# Designing a minibinder for a Bacillaceae NMP kinase

How does a small helical protein hold on to a surface that mixes acids and bases with prolines, a cysteine and a leucine? It has to cover nonpolar carbon without stranding polar groups away from water. That is the problem at this site on a broad-specificity NMP kinase from Bacillaceae. All structures here are predicted, and every verdict on binding is computed from them rather than measured.

Target sequence: MNQIYIFSGPCGVGKSTITKMLAENMEKVVLVHGDDIHSMFIGRDQPSWDEQLSIVWQNTLSITRNFLDHGLNIVLDYVVEDELEWFCRELSGYDIELYYVVLRADEDVLVQRLQERGDVDLIDRSLILLRQLQNDPANRPYLYDTTNKSPKEILLELQNRFHEFRL

Starting binder: GEEEMAELIAEIKEYIDELTYEELLEYYEEEGIELSDYALSLFELGENGELDPEEEVMMRLLRRKAYNYMAWKAREAQ

The two are predicted to dock like this:
Amino acid sequence: MNQIYIFSGPCGVGKSTITKMLAENMEKVVLVHGDDIHSMFIGRDQPSWDEQLSIVWQNTLSITRNFLDHGLNIVLDYVVEDELEWFCRELSGYDIELYYVVLRADEDVLVQRLQERGDVDLIDRSLILLRQLQNDPANRPYLYDTTNKSPKEILLELQNRFHEFRL
Amino acid sequence: GEEEMAELIAEIKEYIDELTYEELLEYYEEEGIELSDYALSLFELGENGELDPEEEVMMRLLRRKAYNYMAWKAREAQ
Repeated sequence: MNQIYIFSGPCGVGKSTITKMLAENMEKVVLVHGDDIHSMFIGRDQPSWDEQLSIVWQNTLSITRNFLDHGLNIVLDYVVEDELEWFCRELSGYDIELYYVVLRADEDVLVQRLQERGDVDLIDRSLILLRQLQNDPANRPYLYDTTNKSPKEILLELQNRFHEFRL
Repeated sequence: GEEEMAELIAEIKEYIDELTYEELLEYYEEEGIELSDYALSLFELGENGELDPEEEVMMRLLRRKAYNYMAWKAREAQ
């Protein structure tokens, strides 16, 4: 039985760091960053934002299926808005364990982290997304607070608590 | 403490596992958790005994989601 770990959360919350650390401790795993696929949209006359997100999720699904067909586990680092039910449905023919973690931090901490990275232009979008994700009742059981924790502390705690995040 | 919480979580799992599809749907409605048209169709099919194997997987996910939500509320009340 293969495992898929889905990490959502706003920019600056530490998704890429935590997912890399998790994957480094796993066997037969690939790390998929949705942003790597999204960054493939280059040049003029791009589809709308919503069309791009749809295409990225379709490609993420295709990649996930291919890795599962080869017996690999997946750690997925990408913002999940309304795609989770569809993604689970498209994978319902697989014998897999799905875990879903929505990382959050207090707004002032998120702003500070983005400022320290020089990503001030991402602050407004990151806060909008934070509020959207943490206020959605469907996400409430899957929220994980990173506010006062190092990446190592987060991983150690999550590794003992993943059963709480199972879909 | 932790032992008392673990007992409560086990009771919540047993309670959720025993809900009928009608009772599970009522739980979602009472908690105000939005259901897609697809999810609503699964409840209808389940009540009629018409779920196919992939739809049964998705219905189990809906039951686990309700369990996770009730367990989360119990932990937050501590």

The binder has 78 residues, and every residue named with a higher number belongs to the target. Each candidate swaps one or two binder residues in the incumbent, the best design so far, and is compared with it.

## Helix 4, the loop before helix 3 and the target's tail

What happens with Ser36Asp and Arg64Tyr together? Prediction: a large negative effect, with no reliable bound structure. Loop residue Ser36 hydrogen-bonds to the target's Glu85, which an aspartate might repel. Arg64, on helix 4, lies against Arg166 and Leu167 and hydrogen-bonds to the latter's backbone. Either swap could be responsible.

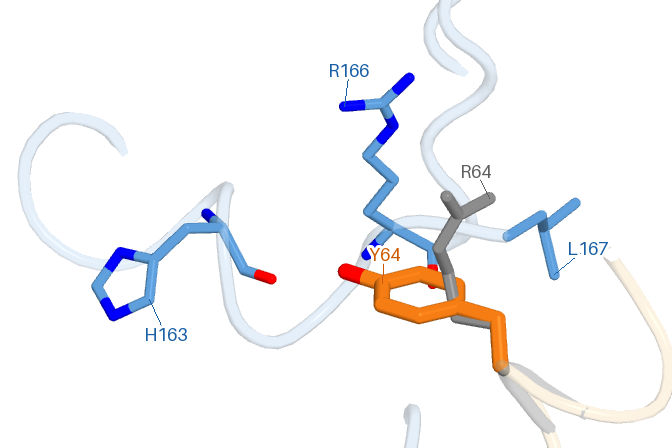
Arg64Tyr laid onto the incumbent's pose near His163, Arg166 and Leu167, with the old side chain gray, the new one orange and target residues blue. Only one of the repeated predictions is pictured each time, with dashes for its possible hydrogen bonds; the text goes by what most predictions agree on, which may be fewer bonds.

How about Ser36His with Leu61Tyr? Prediction: the effect is strongly negative, and the complex cannot be modelled with confidence. Leu61, on helix 4, rests against Cys88 and Leu167. Tyrosine may crowd them, or histidine may disrupt the bond to Glu85.

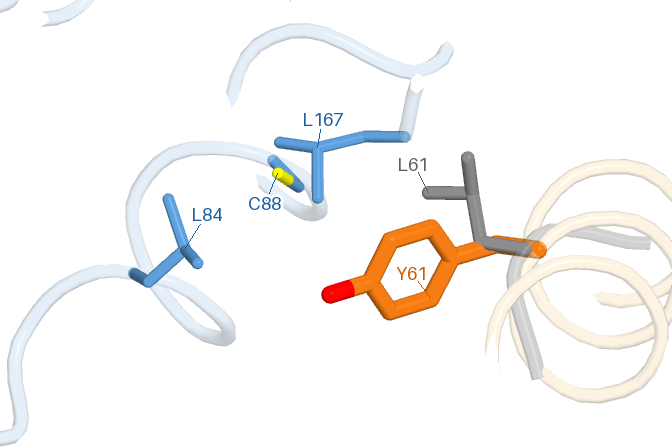
Leu61Tyr laid onto the incumbent's pose near Leu84, Cys88 and Leu167.

What do Met58Lys and Arg64Asn do? Prediction: sharply negative, leaving the binder's placement uncertain. Met58, on helix 4, spans Cys88, Arg89 and Ser92, so lysine could bring a positive charge beside a target arginine. Asparagine may be too short for Arg64's contacts. The two effects cannot be separated.

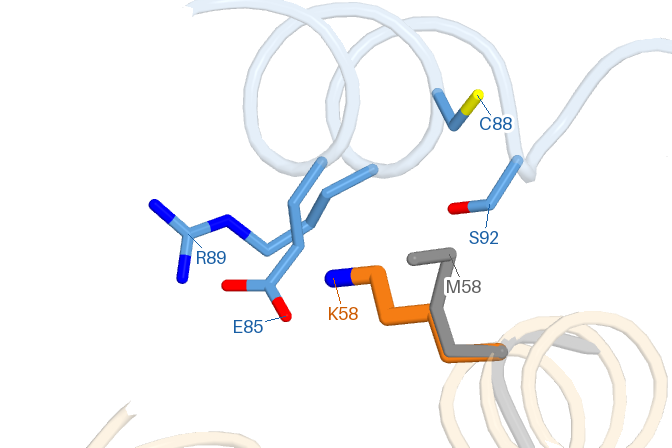
Met58Lys laid onto the incumbent's pose near Glu85, Cys88, Arg89 and Ser92.

## Between the target's prolines and its serine

Now what of Tyr69Leu, on helix 4? Prediction: the effect is positive, and this candidate becomes the incumbent. Tyrosine touches Pro141, whereas leucine reaches both Pro141 and Arg140. The binder's Ile33 also settles against Pro137 and Ala138, while its Asn68 loses packing with Tyr142. A smaller aliphatic side chain plausibly lets these surfaces fit more closely.

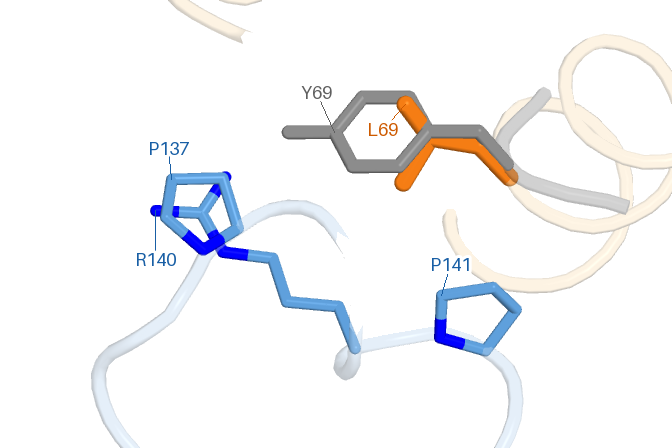
Tyr69Leu beside Pro137, Arg140 and Pro141.

What follows from Val57Ala, also on helix 4? Prediction: a large negative effect, with no dependable docking. Val57 sits against Ser92, and alanine offers two fewer methyl groups. This design may rely on that small contact.

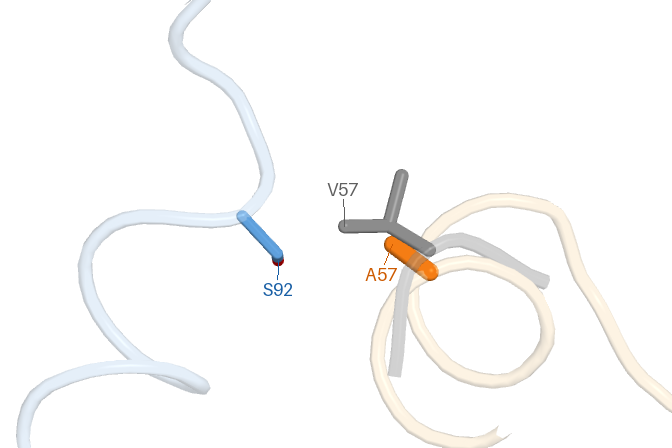
Val57Ala beside Ser92.

What does Lys65Val do, midway along the same helix? Prediction: strongly positive, so the swap is kept. Lysine only grazes Tyr142, and valine grazes both Tyr142 and Leu167. Such light contacts hardly explain the gain, though removing a charge beside nonpolar residues may help.

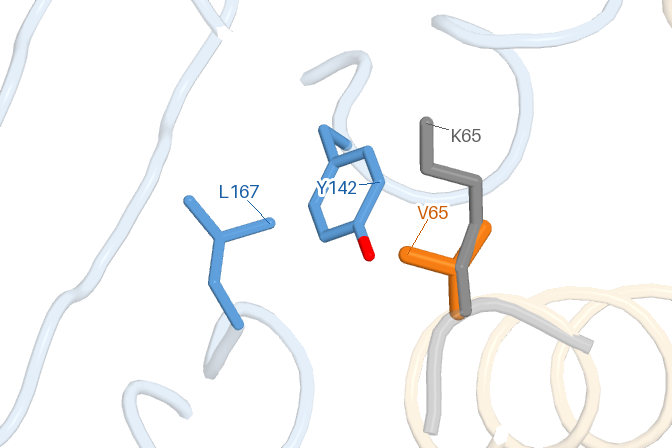
Lys65Val beside Tyr142 and Leu167.

Suppose we combine Val65Arg and Leu69Tyr? Prediction: the effect is negative, and the incumbent stays. Arginine rests on Leu167 and hydrogen-bonds to the backbone of Ala138, while tyrosine keeps leucine's contacts with Arg140 and Pro141. The pair restores a charge and a ring whose removal helped earlier, so either might outweigh the added bond.

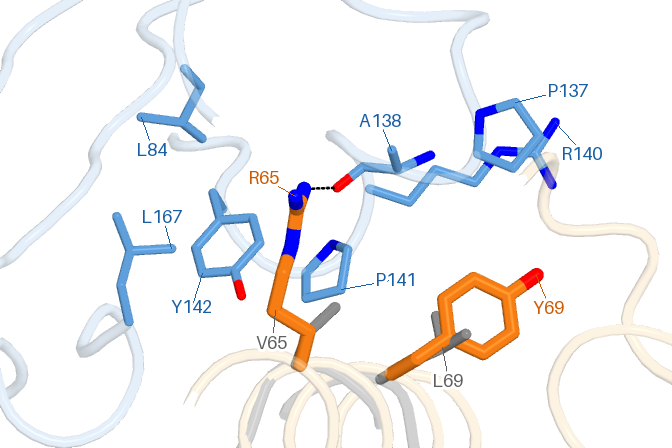
Leu69Tyr and Val65Arg among Leu84, Pro137, Ala138, Arg140, Pro141, Tyr142 and Leu167.

And Pro53Lys with Val65Met? Prediction: a positive effect, and both swaps carry forward. Position 53, early in helix 4, has no lasting target contact either way, and methionine brushes Tyr142 and Leu167 as valine does. Arg64 gains a hydrogen bond to the backbone of Arg166, while Glu54 eases off Ser92 and Gly93, and Met58 off Ser92. The helix may sit slightly differently, but neither swap can claim the credit alone.

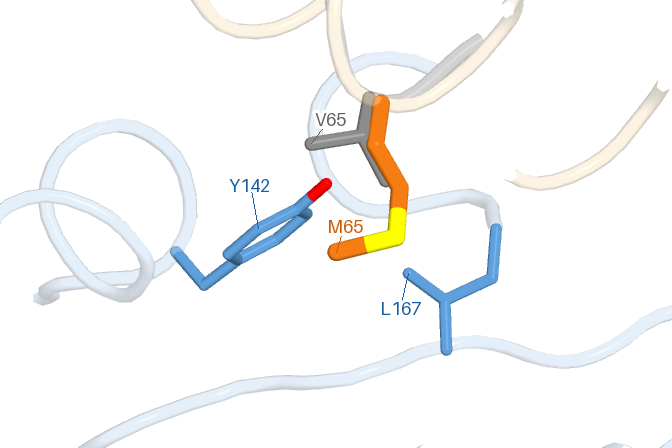
Val65Met beside Tyr142 and Leu167.

## Along helix 4 and behind it

What comes of Arg75Asn, near the end of helix 4? Prediction: heavily negative, without a trustworthy bound arrangement. Arg75 lies along the target's Glu164 and forms a salt bridge with it. Asparagine has neither the length nor the charge, which probably accounts for the loss.

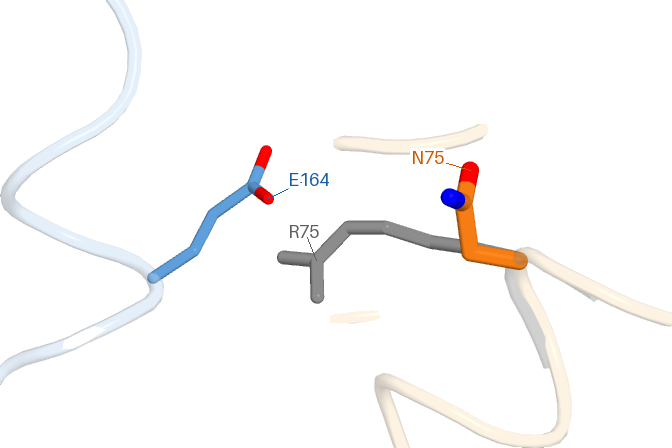
Arg75Asn laid onto the incumbent's pose near Glu164.

Does Ile16Met, in helix 1, make a difference? Prediction: the effect is neutral, and the incumbent stays. Both side chains are hydrophobic, and neither makes steady contact with the target.

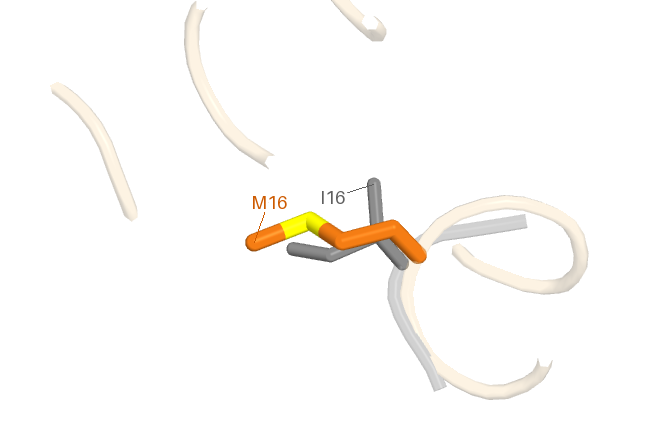
Ile16Met, with no target residue close enough to draw.

What does Val57Ala do in the present incumbent? Prediction: essentially no change, and valine is retained. The contact with Ser92 fades to a graze, and the binder's Tyr38 comes away from Glu85. The same swap was very costly before, so the changes since made at positions 53 and 65 may have reduced the dependence on this contact.

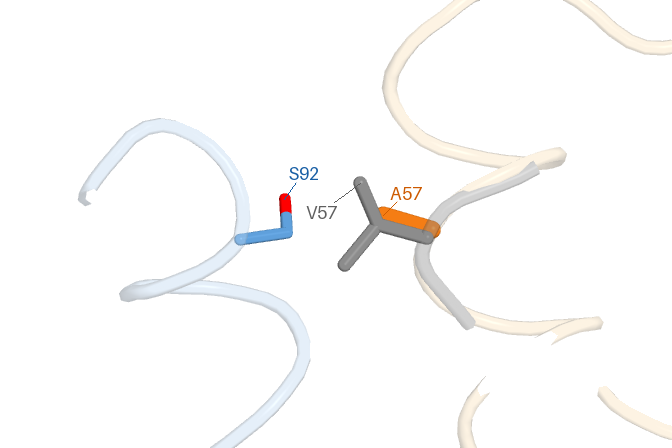
Val57Ala beside Ser92.

How do Arg64Val and Leu69Arg fare together? Prediction: the effect is strongly negative, and no convincing complex emerges. Valine cannot reproduce Arg64's side-chain hydrogen bonding at the target's tail. Arginine at 69 replaces leucine's nonpolar contact with Pro141 and could bring a like charge near Arg140. Either might suffice.

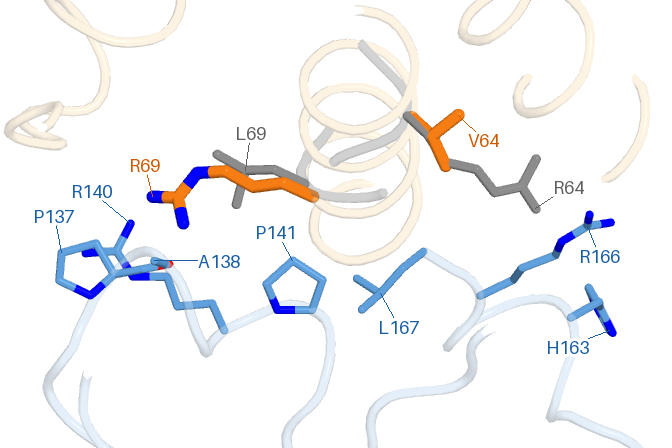
Arg64Val and Leu69Arg laid onto the incumbent's pose among Pro137, Ala138, Arg140, Pro141, His163, Arg166 and Leu167.

## The target's cysteine-bearing helix and the binder's periphery

What about Met58Phe? Prediction: negative, so methionine stays. Methionine touches Cys88 and Arg89, whereas phenylalanine touches Glu85 and Arg89, and Tyr38 loses its contact with Glu85. The rigid ring seems less able than a flexible chain to reach the cysteine.

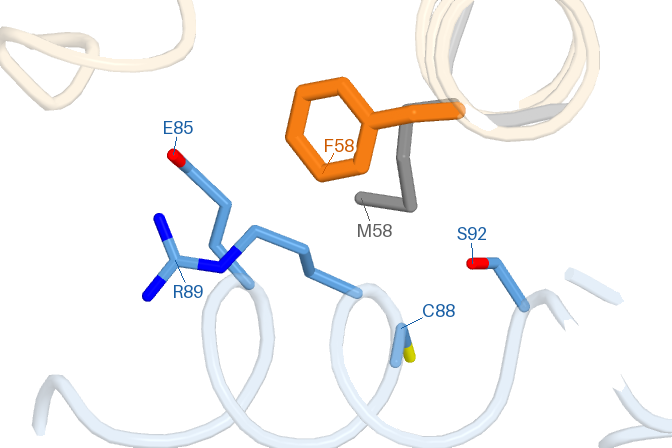
Met58Phe among Glu85, Cys88, Arg89 and Ser92.

What is the effect of Ala39Gln, in helix 3? Prediction: large and negative. Alanine just skims Glu85, while glutamine presses against it, and Arg64 loses its bond to the Arg166 backbone. The longer side chain may nudge the binder out of position.

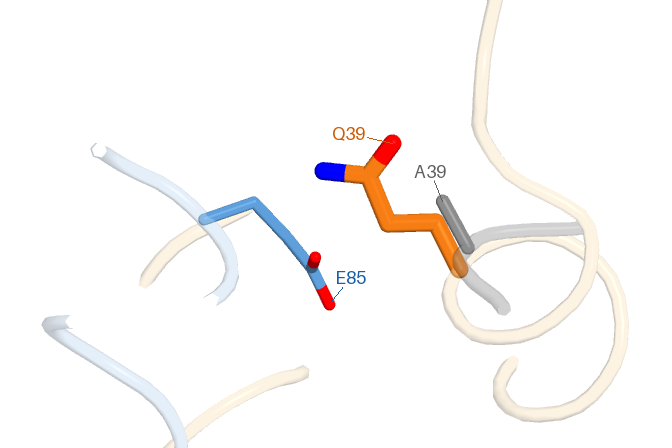
Ala39Gln beside Glu85.

What if Gly32Ile accompanies Arg75Asn? Prediction: a sharply negative effect, with the binding mode unresolved. Gly32, in a loop, lightly touches Pro137, and Arg75 supplies the salt bridge to Glu164. Arg75Asn alone has this outcome, so we learn little about isoleucine.

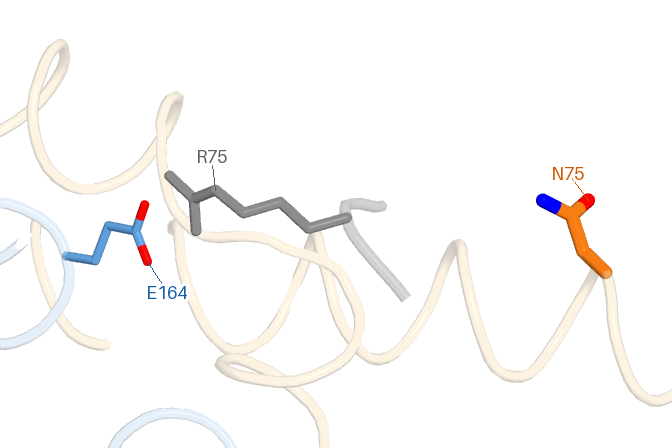
Arg75Asn laid onto the incumbent's pose near Glu164.

Where does Glu54Phe, early in helix 4, lead? Prediction: the effect is strongly negative. Glutamate hardly reaches Ser92, whereas phenylalanine lies against Ser92 and Gly93. The added contact does not explain the loss; perhaps this small, polar edge suits a hydrated side chain better than a ring.

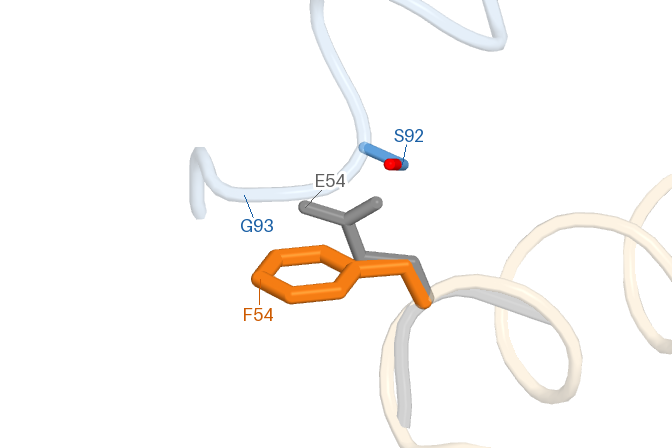
Glu54Phe beside Ser92 and Gly93.

How does Lys13Val, in helix 1, turn out? Prediction: a negative effect. Neither residue holds a target contact, yet Glu54 gains packing with Ser92, Met65 with Tyr142, and Arg64 moves its backbone bond from Arg166 to Leu167. The cause is unclear, though valine's lower helix propensity could act indirectly.

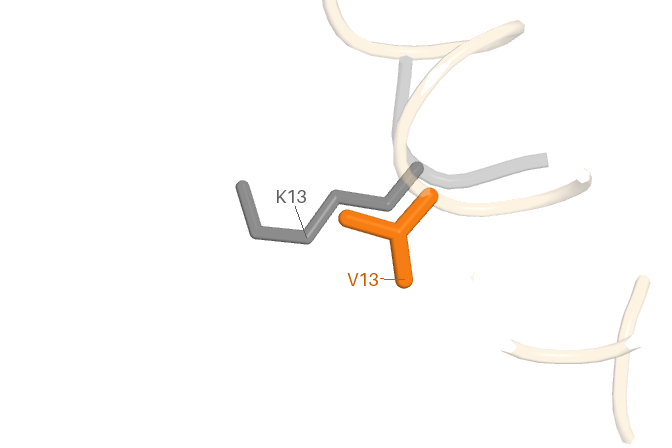
Lys13Val, with no target residue close enough to draw.

What happens with Leu61Gln? Prediction: no appreciable effect, and leucine is retained. Glutamine keeps the contacts with Cys88 and Leu167, suggesting that size matters more than polarity here. Glu54 regains Ser92 and Gly93, and Met58 regains Ser92. Asn68 loses packing with Tyr142, and Arg64 loses its bond to Arg166, so that bond alone is unlikely to explain the other outcomes.

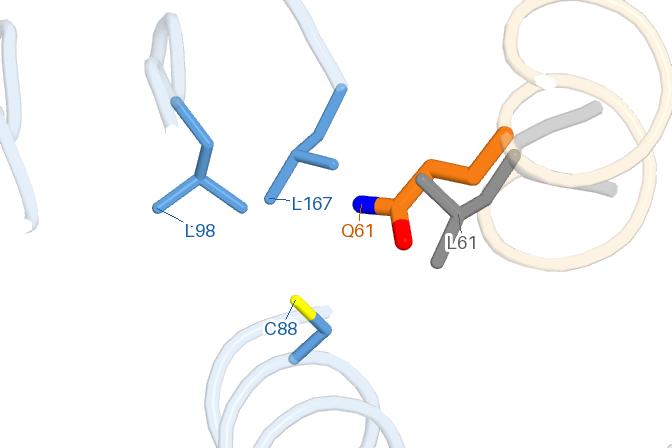
Leu61Gln among Cys88, Leu98 and Leu167.

## The whole interface

The best design carries Pro53Lys, Lys65Met and Tyr69Leu. Its interface is modelled with confidence, and the predicted effect relative to the start is strongly positive.

Final binder: GEEEMAELIAEIKEYIDELTYEELLEYYEEEGIELSDYALSLFELGENGELDKEEEVMMRLLRRMAYNLMAWKAREAQ

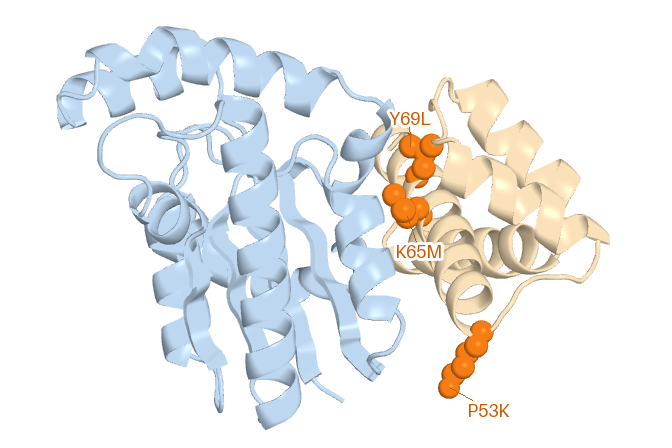
The final complex, with the target pale blue, the binder pale orange and side chains that differ from the start as orange spheres.

So what does this target want? The predictions favor an interface carried by helix 4, with flexible Met58 against Cys88 and Arg89, a medium-sized leucine or glutamine at 61, and a long, positive Arg75 paired with Glu164. They prefer an uncharged valine or methionine at 65, and leucine over tyrosine at 69, facing Pro141. Valine is the safer choice at 57, since alanine is tolerated in only one of two backgrounds.

The binder's Ser36 and Arg64 provide hydrogen bonds and are prudent to keep, although neither is swapped alone. Ile33, Tyr38, Asn68 and Trp72 complete the modelled interface, but their alternatives are untested.

The predictions argue against phenylalanine at 54 or 58, glutamine in place of the small Ala39, asparagine at 75 and valine at the outlying position 13. On this surface they favor side chains that fit the space and its polarity over those that merely add contact.